Fitting a minibinder to an aromatic patch on a DUF1007 family protein

The chemical problem at this site is how to cover exposed aromatic and aliphatic side chains that sit right beside histidines and acidic groups. Burying nonpolar surface generally pays, while burying a polar group without a partner carries a cost. The target is a DUF1007 family protein from Tabrizicola, possibly a single domain of it, and the binder is a helical minibinder of 70 residues. All structures and outcomes here are computational estimates, and none has been measured in an experiment.

Target sequence: MRMIGPICGILAAGPALAHPHVFIDTTVEVILNGRNEATGIRIGWTYDELYSLYIIGDLGLDPDWDGKLTPEEVARLSGFDMNWDQGFAGDTHAAQAGAGLALSRPMEVSASYDGGKITSTHLRVFDAPVPLAGGELVIRAYDPGYYVAYAIPGGAVLTGGEGCSARVVRPDPDAAQEDLLAALAGYAPDADPEAEFPEVGATFADEVRVTCAAG

Starting binder: MKEEFFELFELMSEIRFFPGVSPETREEILQEILEEMKELMQEPDYTPEEVMEEAIEEAEEALEELEELQ

The predicted pose of the binder on its target:
Amino acid sequence: MRMIGPICGILAAGPALAHPHVFIDTTVEVILNGRNEATGIRIGWTYDELYSLYIIGDLGLDPDWDGKLTPEEVARLSGFDMNWDQGFAGDTHAAQAGAGLALSRPMEVSASYDGGKITSTHLRVFDAPVPLAGGELVIRAYDPGYYVAYAIPGGAVLTGGEGCSARVVRPDPDAAQEDLLAALAGYAPDADPEAEFPEVGATFADEVRVTCAAG
Amino acid sequence: MKEEFFELFELMSEIRFFPGVSPETREEILQEILEEMKELMQEPDYTPEEVMEEAIEEAEEALEELEELQ
């Protein structure tokens, strides 16, 4: 079951931008070992209230709509967003020195429902430890098609390591939109924006940047 | 009811990004629709389907009003 993106292949027609329909507040915990190598990322997703209602209803949970789930219902909710088929790669994108880094499928999954919003978490591990001596680790949260808008509204968390720090870099959404519209304005009116800008959602992505002091 | 949620997702997105209207006004409209849905969900006389139908109607009316301001 696809977790997110009920409409595949949304095309931006002409100068109009794709509009996200689902909003997720994202938490990022980067896990470092004793050699200042990143080994994994724990990702939290808090879904907007409307999408949360959809999922609760689709799964037949909270039948009295009081905003509370029994422990059994919480167990049924856990994993709802973790059955990634081949078309969904998790919307977490890691890179170092411009080179993309592979992440495992999700593990150690959890879910909760509080304040009308679903929060899920999962762990993803790198194929090999990523030495921070090799440069800044960059983690971006985005849906390439921009049906889902991810944000990293808080700070990032580091676990492990010594002399390391994380910062969140957030593009100004109005400036990112203006940049995208300007880029599209250089194209013929019948151009296929998806073919020219296959990762529209990346333009709006918040980033976590991790560095460690030389040492 | 899945189809009704997708229709509502589309309408709410159109309101959220409606051109020529301040972000504060767009957010206020969206919040009002969501709050009405939550109130109706607590009413014993409303089914989930009726709540969705009301929310869709409110979103459509909001869009018509915004379009008339164009």

At the start, the binder's first helix lays F5 and F9 against a target helix bearing L50, Y51, L53 and Y54. Further along, binder E10, S13, R16 and F17 meet the target's H19, P20, H21 loop and nearby F23. The second helix brings L34, M37, K38, M41 and Q42 to a stretch of the target running from E49 to W65. Edits always refer to the binder, and each round is compared with the best design so far.

Round 1 makes the edit F5R, and predicted binding stays about the same. Phenylalanine packs on target L50, L53 and Y54, whereas arginine keeps only Y54. The binder shifts, bringing its M12 onto target L50 and its M37 and K38 onto target L53, which may make up for the loss. The starting design stays in place.

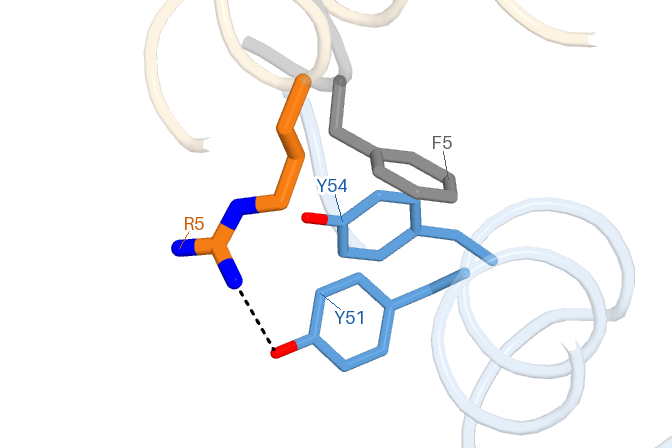
F5R beside target Y51 and Y54, with the old binder laid onto the new pose, the old side chain in gray, the new one in orange and target residues in blue. In every panel, a dashed line is a polar contact in that particular model; only those that persist from model to model count as bonds in the text.

In round 2, F9M is predicted to strengthen binding. Methionine gives up the ring's contacts with target L50, Y51 and Y54, keeps H21 and reaches Y147. Meanwhile binder F5 trades target L53 for Y51, and binder M1 settles on target Y54 and D58. A flexible side chain may let the helix seat more comfortably than a rigid ring does. F9M is carried forward as the best design so far.

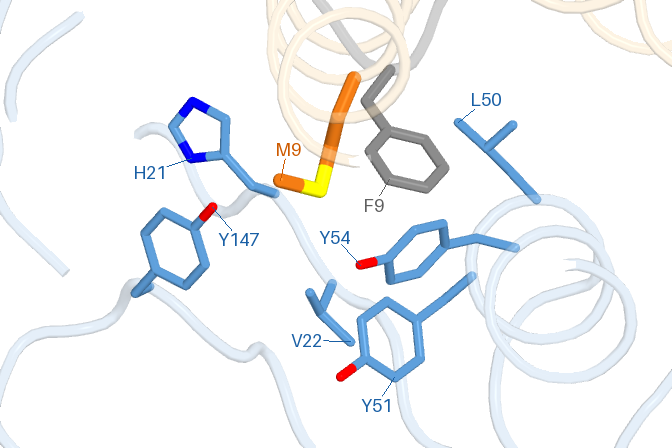
F9M with target H21, L50, Y51, Y54 and Y147.

Round 3 combines F5L, M37K and M41L, and the design ranks far lower. In a shifted pose, L5 leaves target L50 and Y51, holding Y54 and picking up L53 and W65. K37 forms a salt bridge with target E49 but drops L53, and L41 only grazes target W65. The new charge pair apparently cannot offset the rearranged packing, though no single edit can be blamed. All three are discarded.

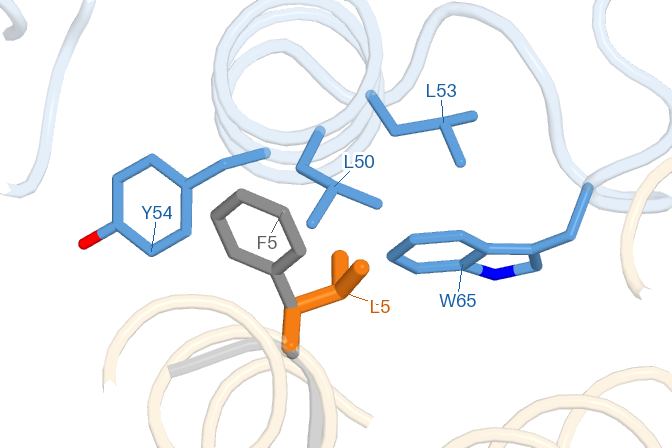
F5L with target L50, L53, Y54 and W65, the old binder laid onto the new pose.

M1I, S13Y and M37Y make up round 4, which is predicted to weaken binding sharply. No reliable placement of the binder emerges, so there are no new contacts to read. Beforehand, S13 hydrogen bonds to the backbone of target P20, M37 rests on target L50 and L53, and M1 touches target Y54 and D58. Crowding by two tyrosines is plausible but unproven.

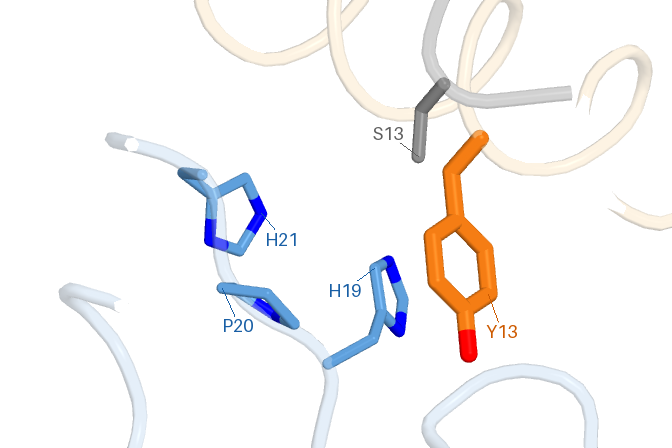
S13Y with target H19, P20 and H21.

Round 5 pairs F5I with L34V and is computed to be strongly unfavorable. I5 keeps target L50 and Y54 but loses Y51, while V34 keeps target E49 but loses L50. The pose moves, and binder M1 and M9 come off target D58 and Y147, respectively. Both replacements are smaller and branch close to the backbone, so they probably offer less reach and suit a helix less well.

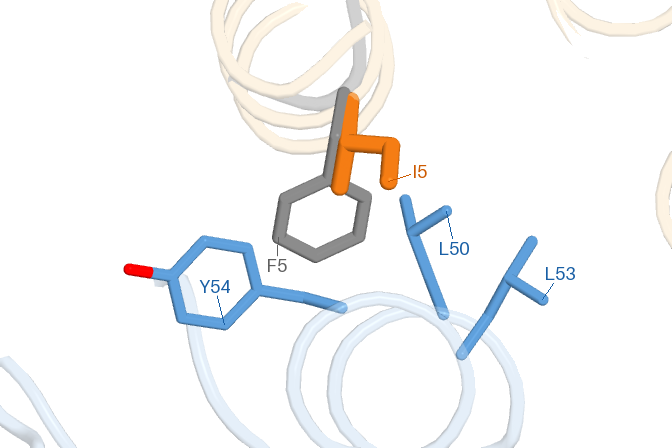
F5I with target L50, L53 and Y54, the old binder laid onto the new pose.

L34R, alone in round 6, is predicted to diminish binding greatly. Leucine lies against target E49 and L50. Arginine makes a salt bridge with E49 but leaves L50, and binder M12 loses L50 too. The likely lesson is that covering this target leucine is worth more than an added charge pair, which must compete with water. L34 stays.

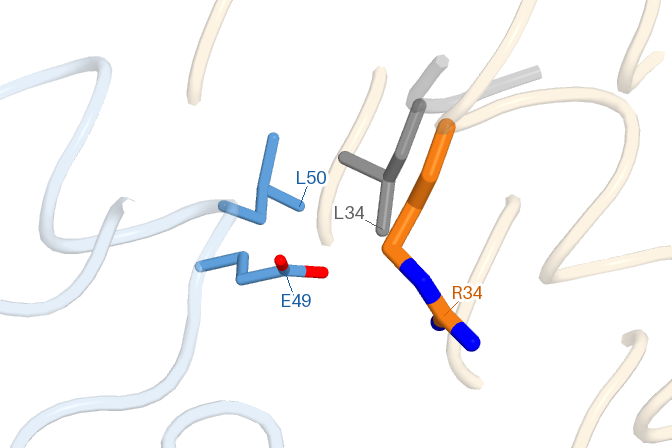
L34R with target E49 and L50.

Round 7 tries F5V, which ranks far lower. Valine still touches target L50 and Y54 but misses Y51, and binder M1 and M9 change partners. Because this is a single edit, it shows that being hydrophobic is not enough at position 5. Arginine's tolerance there, albeit in the starting design, suggests a need for reach or a flat group to set against the target's tyrosines.

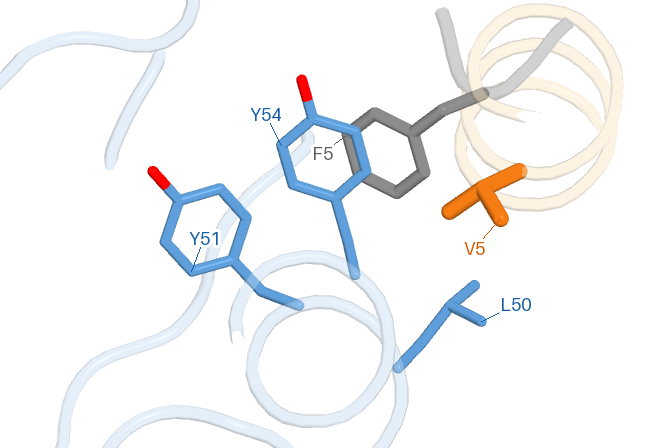
F5V with target L50, Y51 and Y54.

With K2L and L8I in round 8, the ranking is essentially unchanged. Position 2 just brushes target Y54 as either lysine or leucine, and position 8 goes from a faint touch on target L50 to no steady contact. Both seem too peripheral for these swaps to matter, and neither is kept.

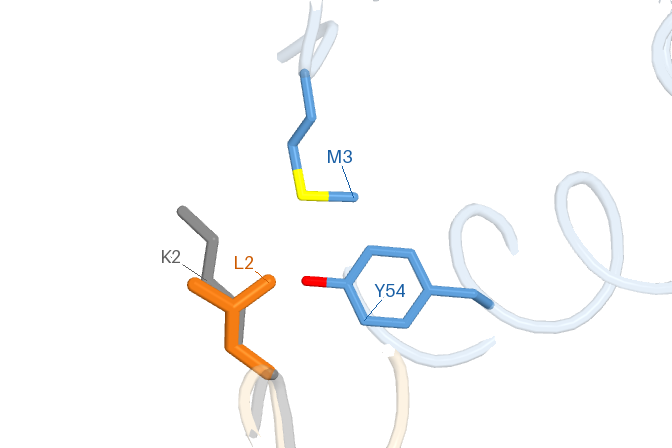
K2L with target M3 and Y54, the old binder laid onto the new pose.

Round 9 brings F6L and E14Q, with little effect on predicted binding. L6 packs on target I10 in place of phenylalanine's slight contact with target Y147, while binder E10 loses its packing on target H21. Position 14 has no lasting contact before or after. These small changes may simply cancel, and the best design so far still carries only F9M.

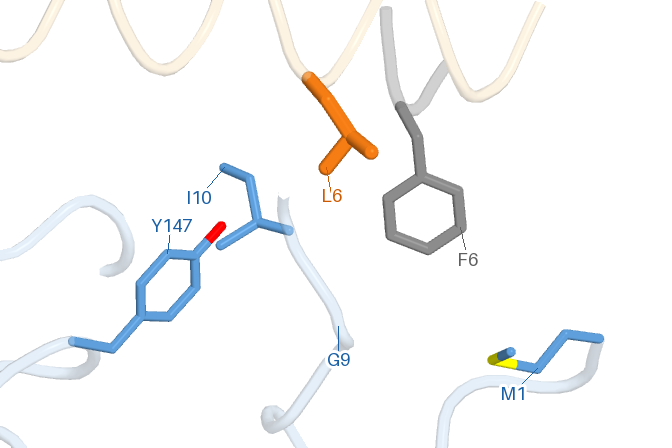
F6L with target M1, G9, I10 and Y147.

In round 10, E10D, S13L and L34Y together are predicted to weaken binding substantially. The shorter D10 loses the hydrogen bond to target H21. L13 packs on target P20, H21 and F23, but has no hydroxyl to bond with the P20 backbone. Y34 keeps target E49 and loses L50, as valine and arginine do. Any of these losses could contribute, and the extra packing at position 13 does not rescue the set.

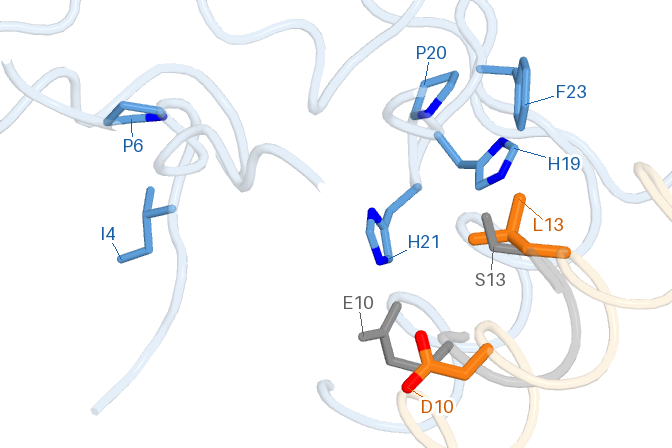
S13L and E10D with target H19, P20, H21 and F23.

Round 11 introduces L8E, E10D and F17Y, a set computed to be unfavorable. E8 gives up a marginal contact with target L50. D10 hydrogen bonds to target H21 this time, though it no longer packs there, and Y17 keeps all of phenylalanine's partners, target H19, P20 and F23. Binder M1 also leaves target D58. These modest differences do not clearly explain the decline.

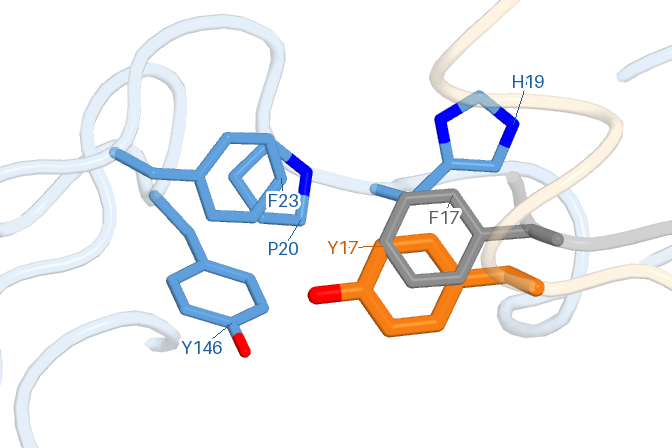
F17Y with target H19, P20, F23 and Y146.

The edits in round 12 are F5E, E10L and K38R, and the result ranks far lower. The binder has no dependable pose. The set removes the ring that covers target L50, Y51 and Y54, removes a hydrogen bond partner for target H21, and alters the residue paired with target E49. A carboxylate on the nonpolar patch is a reasonable suspect, but its effect is not isolated.

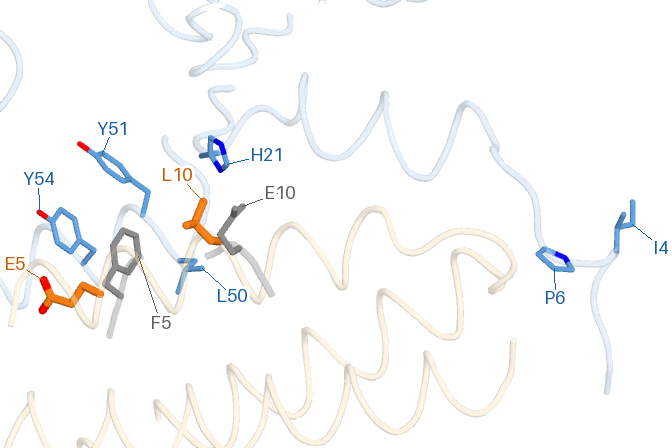
F5E and E10L with target H21, L50, Y51 and Y54.

For round 13 the edit is F17E, which is predicted to diminish binding. Phenylalanine spans target H19, P20 and F23, while glutamate holds on to H19 alone. Proline and phenylalanine both make good partners for an aromatic ring, so the probable cost is leaving them without one. F17 is retained.

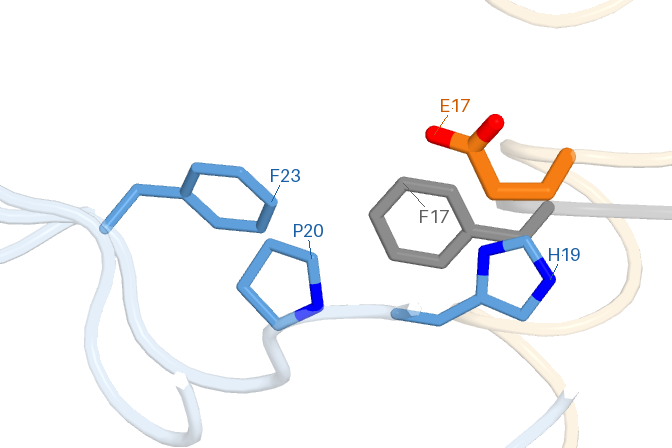
F17E with target H19, P20 and F23.

Round 14 tests S13E, and it ranks lower. Glutamate exchanges serine's hydrogen bond to the target P20 backbone for one to target H19, and packs on H19 and H21. Binder F17 also slips off target F23. Hydrogen bonds are evidently not interchangeable here, perhaps because a small serine lets the helix sit close enough for its neighbors to pack.

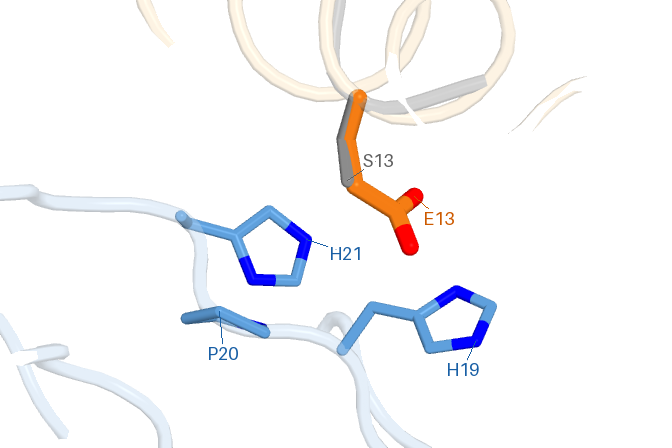
S13E with target H19, P20 and H21, the old binder laid onto the new pose.

M1L and M41L come together in round 15 and are predicted to boost binding. L1 lets go of target Y54 and D58, and L41 keeps target W65 while losing L53. Elsewhere, binder F5 moves from target Y51 to L53, F6 gains target Y54, and M9 moves from target Y147 to L50. Better seating on the target helix may be the reason, and the gain comes even though binder E10 loses its hydrogen bond to target H21. Neither edit can take sole credit, and both join F9M in the best design so far.

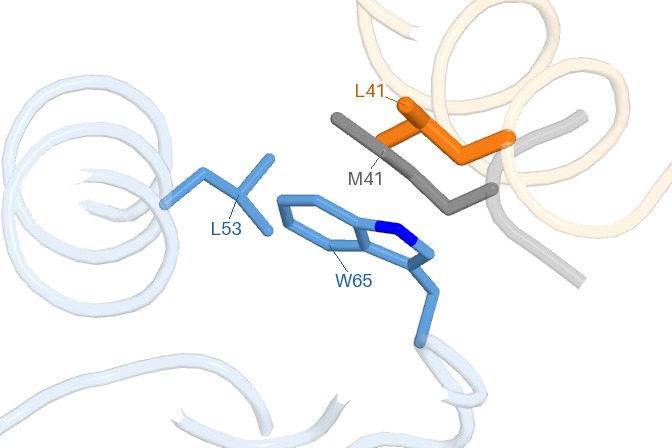
M41L with target L53 and W65.

Round 16 applies F5W, M37L and L63I, and the combination is computed to be favorable. W5 meets the same target residues as phenylalanine, L50, L53 and Y54, with a broader ring. L37 only skims target L50 and L53, where methionine packs on L50, and position 63 has no steady target contact either way. Binder M9 gains target Y54, and M12 gains target L50. Fuller coverage by tryptophan would fit the earlier results at position 5, but it is not tested alone. All three edits are carried forward.

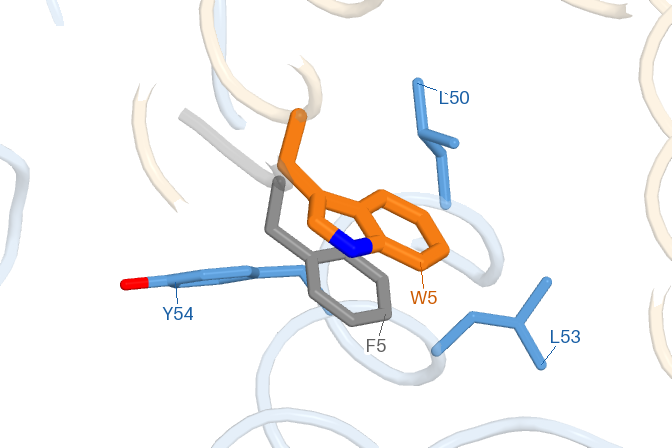
F5W with target L50, L53 and Y54.

In round 17, S13Y with K38E is predicted to weaken binding severely. The binder adopts a different pose, with Y13 on target L50, away from serine's partners P20 and H21. K38's salt bridge with target E49 gives way to two negative charges close together. Repulsion and excess bulk are both plausible causes, and neither edit is kept.

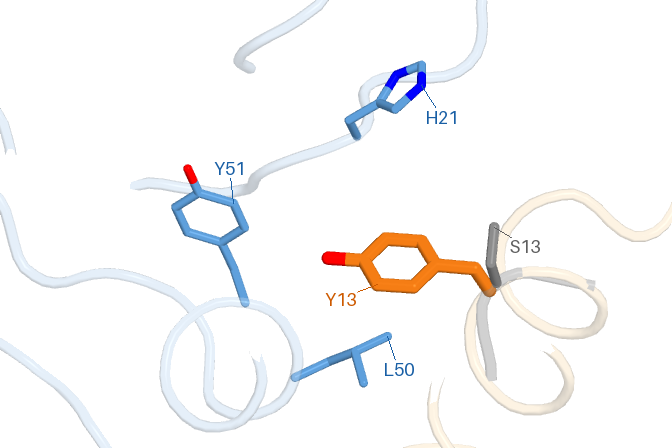
S13Y with target H21, L50 and Y51, the old binder laid onto the new pose.

The overall best is the round 16 design, carrying M1L, F5W, F9M, M37L, M41L and L63I. It ranks far higher than the start, and its interface is predicted with confidence.

Final binder: LKEEWFELMELMSEIRFFPGVSPETREEILQEILEELKELLQEPDYTPEEVMEEAIEEAEEAIEELEELQ

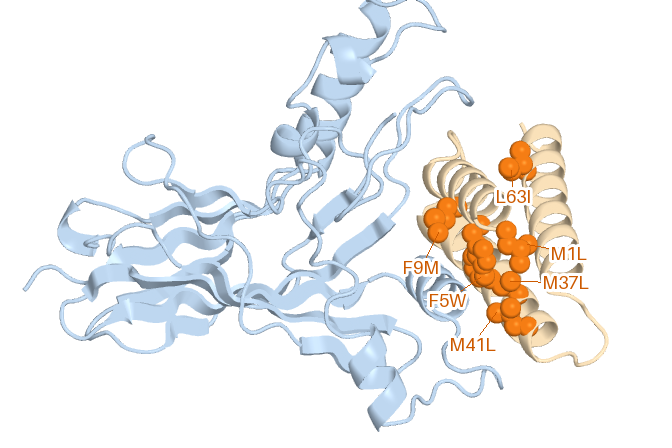
The whole final complex, with the target in pale blue, the binder in pale orange and the side chains that differ from the start as orange spheres.

What the predictions favor on this target is close nonpolar coverage of its L50, L53 and Y54. That means a large aromatic at binder position 5, a flexible methionine in preference to phenylalanine at 9, and leucine at 34, with M12 also resting on target L50. At the target's histidine loop, they favor a small serine at 13 bonded to the P20 backbone and phenylalanine at 17 across H19, P20 and F23. The best design also keeps binder K38 paired with target E49, and sets L41 and Q42 against target W65, though these are not tested singly. Binder positions 2, 6, 8 and 14 appear to tolerate the mild swaps tried.

The predictions argue against small branched side chains at binder position 5, glutamate at 13 or 17, and trading position 34's contact with target L50 for a salt bridge. On the weaker evidence of combined edits, they also discourage bulky residues at 13 and an acid facing target E49.